Side-chain chemistry of a minibinder against a staphylococcal helix-turn-helix protein

A largely helical surface that mixes hydrocarbon and charge poses a double problem: a binder must bury nonpolar side chains without crowding them, while leaving charged groups either paired or in water. The target here is a sigma factor-like helix-turn-helix DNA-binding protein from the Staphylococcus intermedius group, and the binder is a 93-residue helical miniprotein. All structures and effects described are computational predictions, assessed where the two proteins meet, and none is measured.

Target sequence: MTTTPLDTSANQLKDMSTSHLNLMLEDIIRTLKPTHRTWFRFYLQGYQQKEIQQLMQVSATTVRKYKIATFRHIKQVLTQDDLKKGF

Starting binder sequence: SAEEAYRRLSSIAKRMSSEEAVILLAALLVIAKRRGESQSLNSVISVLIPVEGERVLNDPRIESLFRSLGMHEEYLELKREFEERMRREREAQ

Computed backbone of the complex, before any changes:
Amino acid sequence: MTTTPLDTSANQLKDMSTSHLNLMLEDIIRTLKPTHRTWFRFYLQGYQQKEIQQLMQVSATTVRKYKIATFRHIKQVLTQDDLKKGF
Amino acid sequence: SAEEAYRRLSSIAKRMSSEEAVILLAALLVIAKRRGESQSLNSVISVLIPVEGERVLNDPRIESLFRSLGMHEEYLELKREFEERMRREREAQ
């Protein structure tokens, strides 16, 4: 009994959850500088560092800098709320 | 597609350091709370916990964040569910 209707609803909830995740990721992306935004989109698509170097025409050192700067910025999103001061 | 996006993020989460995963999860939880949508919170929970649950749920900053957001009971439930899953996986080995 309990598994049949919930199984159908679980597929719908999974789709809704992924759609909301994409919206929240876009909220983060919108706050990034254009270069870091481009890097983060490739990173979220699963491209490896070497592939991102080719796609963006930059060095490995630069890709690592983009990652560090991007996660530093995301951490700053946390500190815009007093609830997150310990991060 | 939505399912494809989930698979990509799960793959990336496996390659993130523990610190990066905690930062991203925390940012998504804060954003979901600001949006006032329970479905947004479910999205964060459903994607990151299965992949990085041990590293993320055991970080004391994550428990503190759930508590600050008024979601401590949800955190305890997630932790209980994660621990039960790990126990079943150990027994299957």
């Amino acid at each position: 009994m309990t598994t049949t209707p919930l199984d159908t609803s679980a597929n719908q909830l999974k789709d809704m959850s992924t759609s909301h995740l994409n919206l929240m990721l876009e909220d983060i992306i919108r706050t990034l500088k254009p270069t870091h935004r481009t890097w983060f989109r490739f990173y979220l698509q699963g491209y490896q560092q070497k592939e991102i170097q080719q796609l963006m025409q930059v060095s490995a050192t630069t890709v690592r800098k983009y990652k560090i700067a991007t996660f530093r910025h995301i951490k700053q999103v946390l500190t815009q709320d007093d609830l997150k001061k310990g991060f | 597609s939505a399912e494809e996006a989930y698979r990509r993020l799960s793959s990336i989460a496996k390659r993130m350091s523990s610190e990066e995963a905690v930062i991203l999860l925390a940012a998504l939880l804060v954003i979901a709370k600001r949006r006032g949508e329970s479905q947004s919170l479910n999205s964060v929970i459903s994607v990151l916990i299965p992949v990085e649950g041990e590293r993320v749920l055991n970080d004391p900053r994550i428990e503190s964040l759930f508590r600050s957001l008024g979601m401590h009971e949800e955190y305890l439930e997630l932790k209980r569910e994660f621990e039960e899953r790990m126990r079943r996986e150990r027994e299957a080995q």

In the starting model, the binder's second helix lies across the target's Leu21, Met24, Leu25, Ile28, Phe71 and Leu78. Salt bridges join binder Glu20 to target Lys67 and binder Arg35 to target Asp27. Each variant carries mutations in the binder and is compared with the parent, the best design up to that point.

1. L28I + L69M is predicted to bind more weakly than the starting design. Binder Leu28 rests against target Leu21, Met24, Leu25 and Ile28, whereas isoleucine retains only Met24 and Leu25, perhaps because branching near the backbone changes its reach. Met69 gives up the leucine's contact with target Leu83, and the binder moves, so neither mutation can be blamed alone.

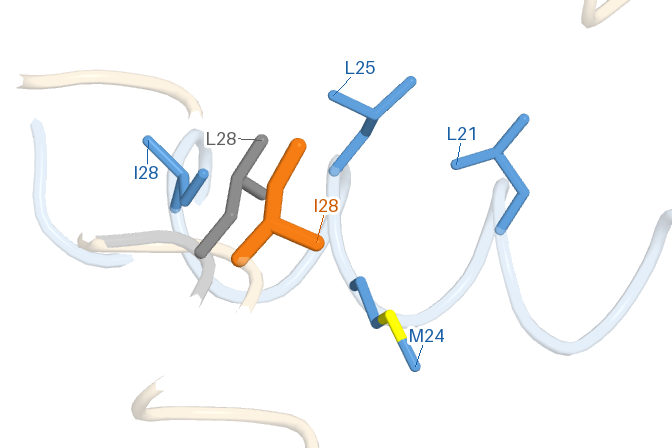
L28I beside target Leu21, Met24, Leu25 and Ile28, with the old side chain gray, the new one orange and target residues blue. In every panel, a dashed line is a polar contact in that particular model; the discussion ignores those that don't recur across predictions.

2. L28A + R35Q + L69I is expected to reduce affinity sharply. No reliable complex emerges, so only the parent's contacts offer clues. Alanine removes most of the binder side chain covering the target's Met24 patch, and neutral glutamine cannot preserve the salt bridge to target Asp27. Ile69 also reshapes the group that meets target Leu83.

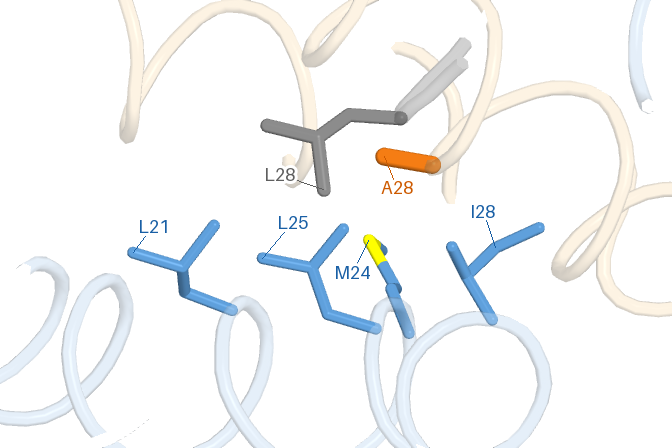
L28A with target Leu21, Met24, Leu25 and Ile28.

3. With E3D + A32S, predicted binding weakens. Binder Glu3 has no persistent partner, and aspartate only grazes target Lys14. Alanine and serine at binder position 32 both brush target Met24. Binder Gln39 loses target Met16, but these small changes do not clearly explain the result.

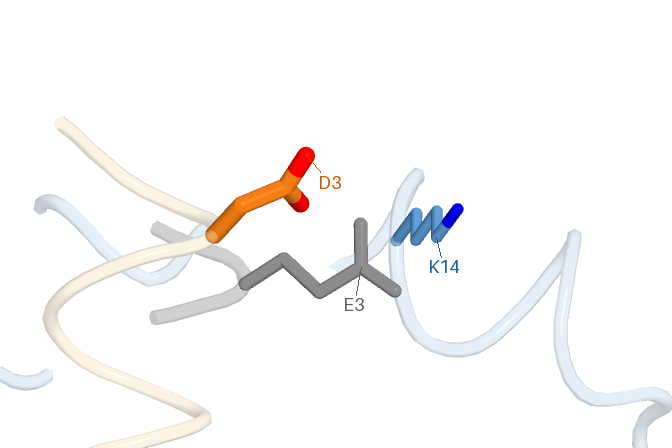
E3D near target Lys14.

4. A27Q + Q39M is predicted to bind far more weakly. The model cannot place the binder with confidence. In the parent, binder Ala27 sits against target Leu78, where a longer, polar glutamine could be crowded and deprived of water. The loop mutation simultaneously replaces the binder glutamine touching target Met16 and His20.

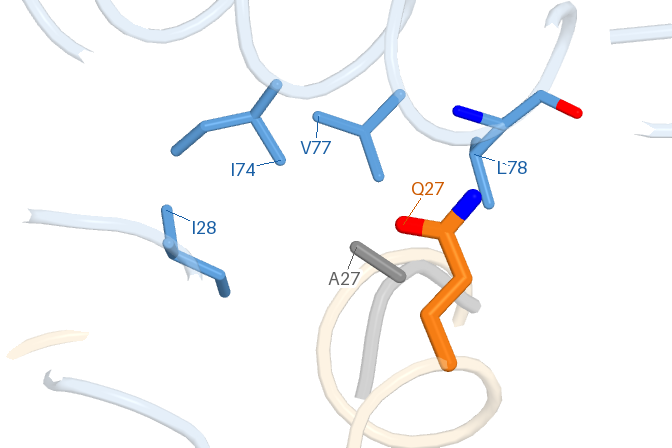
A27Q, overlaid on the parent's pose, among target Ile28, Ile74, Val77 and Leu78.

5. A large loss of affinity is also expected for A27R + S43Y. Again the binding arrangement is uncertain. Arginine would bring bulk and charge to target Leu78, consistent with a need for a small residue at binder position 27. Tyrosine, however, may equally disrupt the hydrogen bond from binder Ser43 to the backbone of target Ser17.

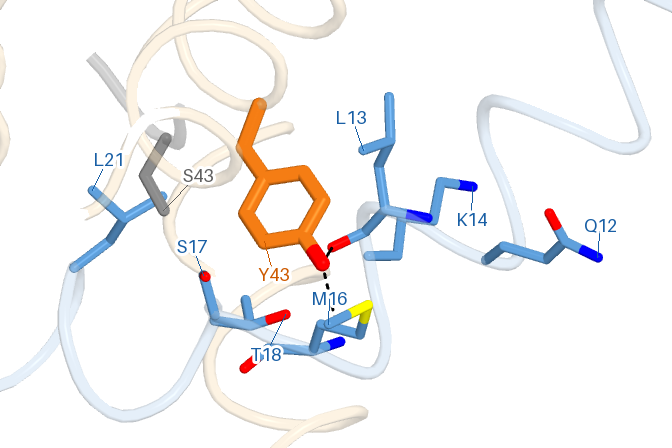
S43Y near target Met16, Ser17, Thr18 and Leu21.

6. A26Y + R34Y is expected to reduce affinity greatly. No dependable structure results. Binder Ala26 lies against target Leu78 and Phe87, which may leave too little room for a ring. Binder Arg34 only skims target Val77 and Asp81, though tyrosine removes a positive charge near that acid.

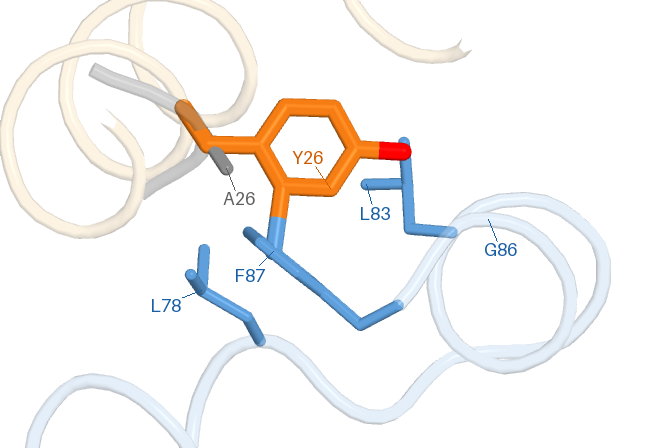
A26Y with target Leu78, Leu83, Gly86 and Phe87.

7. L28Y + R34K is predicted to bind more weakly. Of the leucine's target partners, binder Tyr28 keeps only Met24, suggesting that its rigid, hydroxyl-tipped ring suits this nonpolar patch poorly. Binder Lys34 forms a salt bridge with target Asp81 but also approaches the like charge of target Lys85. The binder repositions, exchanging contacts elsewhere.

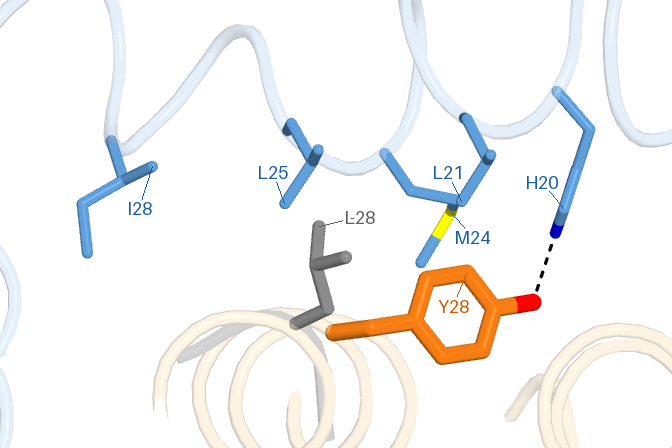
L28Y beside target His20, Leu21, Met24, Leu25 and Ile28.

8. For E19K + A32S, predicted affinity falls steeply. The complex is too uncertain to inspect. Binder Glu19 lies at the edge of contact with target Lys75, so reversing its charge plausibly turns attraction into repulsion. A32S also appears in variant 3, whose loss is smaller, and may contribute to both.

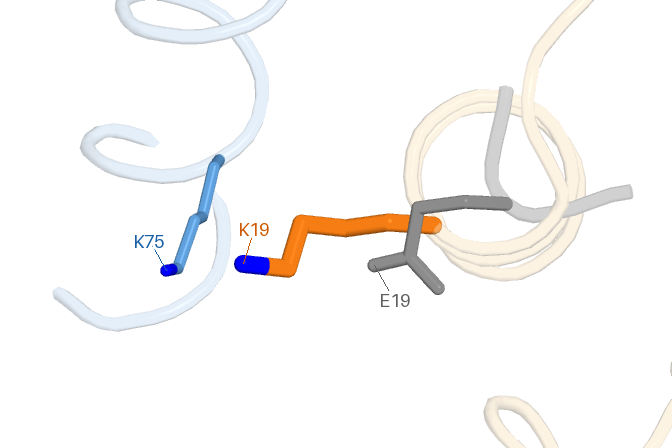
E19K near target Lys75.

9. L24F + R34S + E74D is expected to enhance affinity. Binder Leu24 scarcely reaches target Leu25 and Ile28, whereas phenylalanine settles against target Leu25, Phe40 and Leu44. Neither Ser34 nor Asp74 of the binder holds a lasting contact. Filling an underused hydrophobic space is therefore the likeliest explanation, although it is not isolated and the binder's first helix also changes partners. This variant becomes the parent.

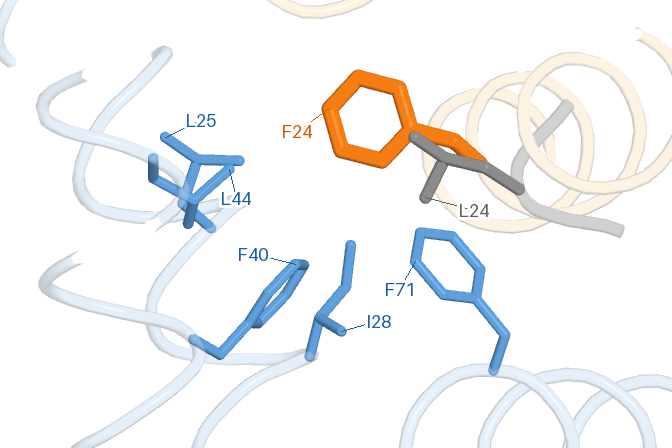
L24F among target Leu25, Ile28, Phe40, Leu44 and Phe71.

10. A2Q + R61N is predicted to bind more weakly than this new parent. Binder position 2 makes only glancing contacts around target Met16 with either side chain. Binder Arg61 lies near the like charge of target Lys75 but also leans on target Phe87, and the shorter asparagine does neither. Lost packing may outweigh any relief from repulsion, though the binder also moves and its first helix releases target Thr18 and Leu21.

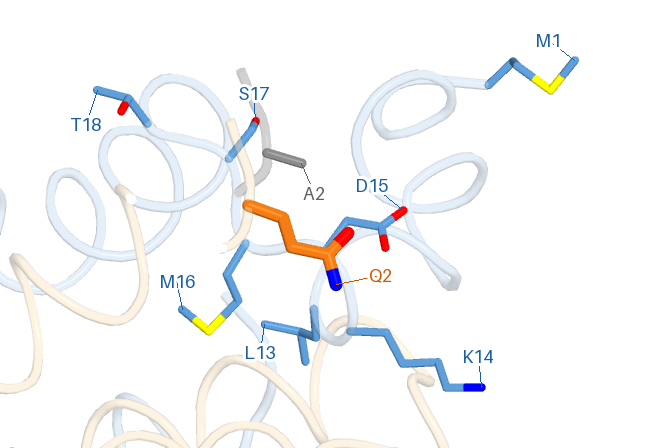
A2Q near target Lys14, Asp15, Met16 and Ser17.

11. F24L + L28F is expected to reduce affinity substantially. Restored to leucine, binder position 24 loses its hold on target Leu25, Phe40 and Leu44. Binder Phe28 adds target Leu21 and Leu25 to the Met24 and Ile28 contacts of the parent's leucine, and the binder shifts. This broader contact does not compensate, suggesting that the ring's location matters more than total hydrophobic bulk.

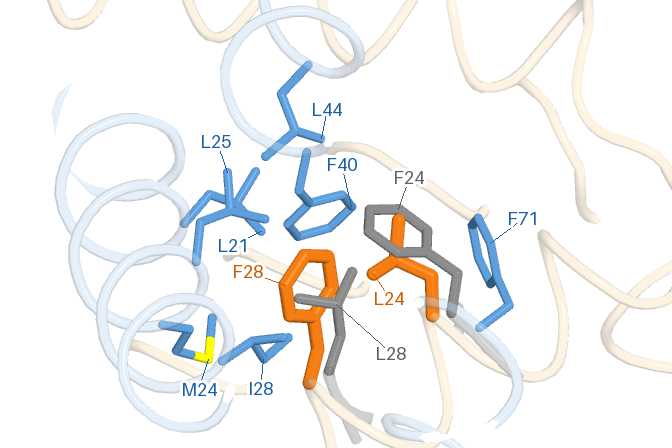
F24L and L28F with target Leu21, Met24, Leu25, Ile28, Phe40, Leu44 and Phe71.

12. A13V + E37Y is predicted to bind more tightly. Binder position 13 stays off the target before and after. In the binder's loop, Glu37 has no stable partner, while tyrosine lies against target His20 and Met24. Its ring can cover imidazole and thioether groups with the hydroxyl left accessible to water, a plausible source of the gain, although Val13 could act within the fold. Both mutations are carried forward.

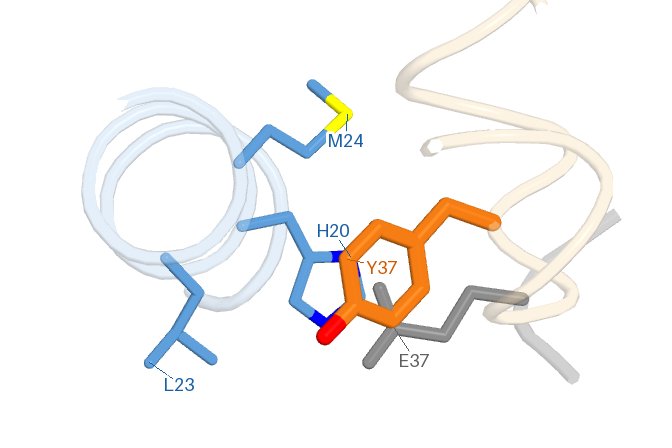
E37Y beside target His20, Leu23 and Met24.

13. Predicted binding is weaker for I31L + Q39P. Binder Leu31 keeps the isoleucine's contacts with target Met24, Asp27 and Ile28 and adds Phe87. Binder Pro39, like the glutamine, only brushes the target's loop. Proline's backbone constraint or leucine's different shape may cause the accompanying displacement, which separates binder Leu9 from target Leu21 and binder Val30 from target Lys84.

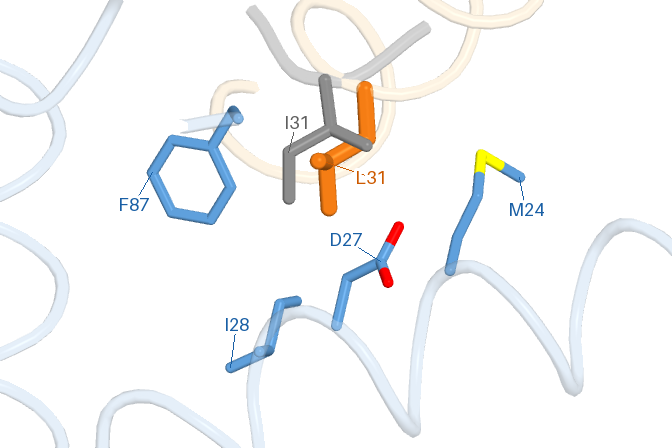
I31L with target Met24, Asp27, Ile28 and Phe87.

14. I23Y + R61E + S68N is expected to leave affinity essentially unchanged. Binder Tyr23 keeps target Lys75 but trades Phe71 and Ile74 for Leu78. Binder Glu61 sheds both the repulsion from target Lys75 and the contact with Phe87, and Asn68 loses the serine's hydrogen bond to the backbone of target Leu83. New contacts elsewhere may balance these losses. The parent is retained.

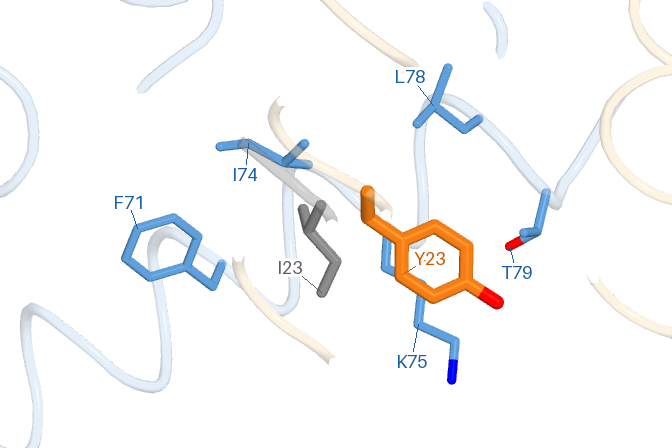
I23Y among target Phe71, Ile74, Lys75, Leu78 and Thr79.

15. I12W + S40L is expected to reduce affinity. Binder Trp12 extends the isoleucine's contact with target Leu44 to Leu21 and Leu25 and donates a hydrogen bond to the Leu44 backbone. Binder Leu40 gains nonpolar contact but forfeits the serine's hydrogen bond to target His20. Binder Phe24 also loses target Leu44, so the added bulk may displace useful interactions.

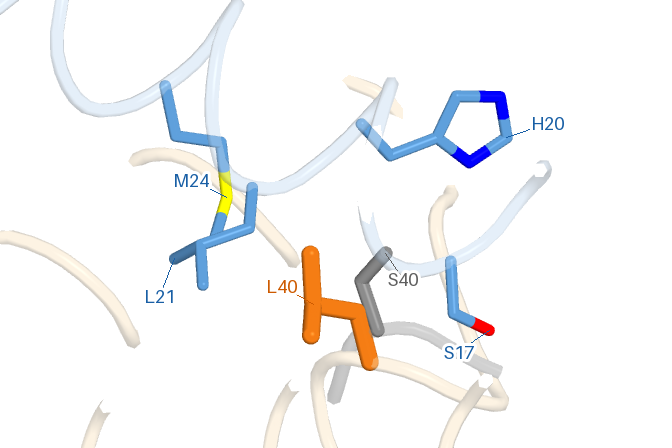
S40L beside target Ser17, His20, Leu21 and Met24.

16. E19M + E20Q + L65W is predicted to bind much more weakly. No trustworthy complex is obtained. In this parent, binder Glu19 and Glu20 form salt bridges with target Lys75 and Lys67, respectively, and neutral replacements can sustain neither. Tryptophan may additionally crowd target Lys84 and Phe87, which binder Leu65 touches.

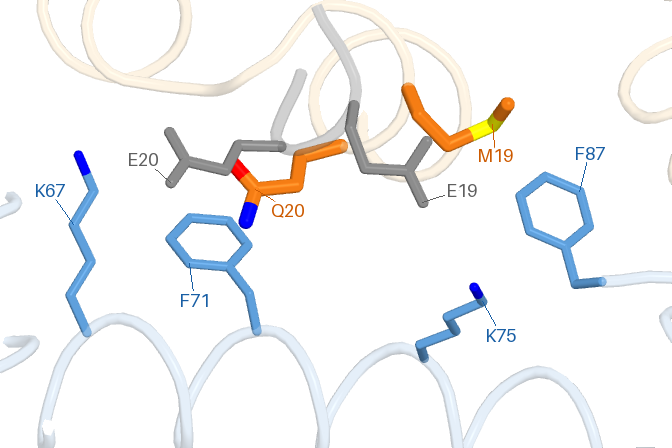
E20Q and E19M, overlaid on the parent's pose, near target Lys67, Phe71, Lys75 and Phe87.

17. V30F + Q39M is expected to enhance affinity. Binder Phe30 keeps the valine's contact with target Lys84 and exchanges Leu78 for the aromatic Phe87. Binder Met39 rests against target Met16, whereas glutamine only skims Ser17, and binder Tyr6 now engages target Asp15 and Met16. Better nonpolar matching at either site could explain the gain. Q39M also occurs in variant 4, which casts suspicion on A27Q there, although the parents differ. Both mutations are kept.

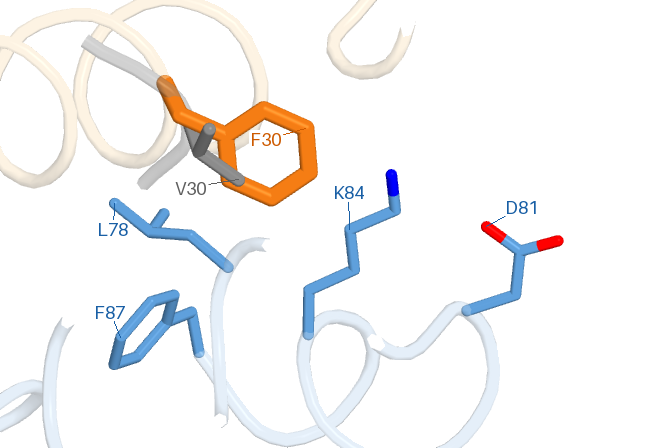
V30F with target Leu78, Asp81, Lys84 and Phe87.

Variant 17 is the best design overall, combining A13V + L24F + V30F + R34S + E37Y + Q39M + E74D. Its interface is modelled with confidence, and it is predicted to bind far more tightly than the starting design.

Final binder sequence: SAEEAYRRLSSIVKRMSSEEAVIFLAALLFIAKSRGYSMSLNSVISVLIPVEGERVLNDPRIESLFRSLGMHEDYLELKREFEERMRREREAQ

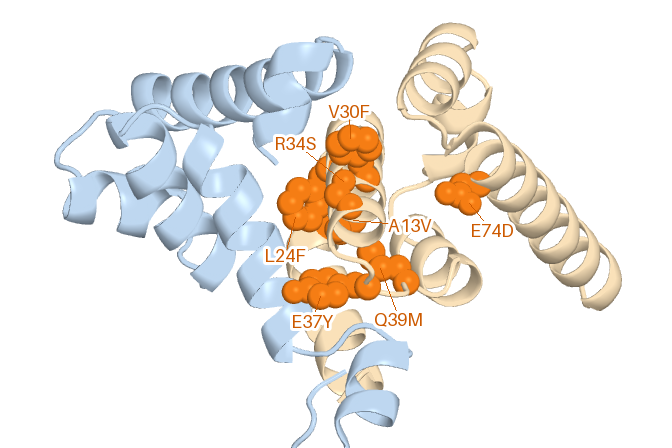
The whole final complex, with the target pale blue, the binder pale orange and side chains that differ from the start as orange spheres.

Against this target, the predictions favor a hydrophobic second helix with carefully distributed bulk. Binder Phe24 finally rests against target Leu25, Ile28 and Phe71, aliphatic Leu28 and Ile31 cover target Met24 and Ile28, and Phe30 meets target Lys84 and Phe87. Binder positions 26 and 27 appear best kept small, with Ala27 facing target Leu78. In the binder's loop, the models favor an aromatic residue at 37 for target His20 and Met24, and a flexible nonpolar one at 39 for target Met16. Binder Leu9, Ile12, Leu65 and Leu69 add aliphatic contacts on either side.

The predictions also favor complementary charges: acids at binder positions 19 and 20, near the target's lysines, and arginine at 35, opposite target Asp27. They argue against removing these charges, enlarging the alanines, replacing Leu28, or giving up serine hydrogen bonds for bulk. Because every variant combines mutations, each of these preferences remains an inference.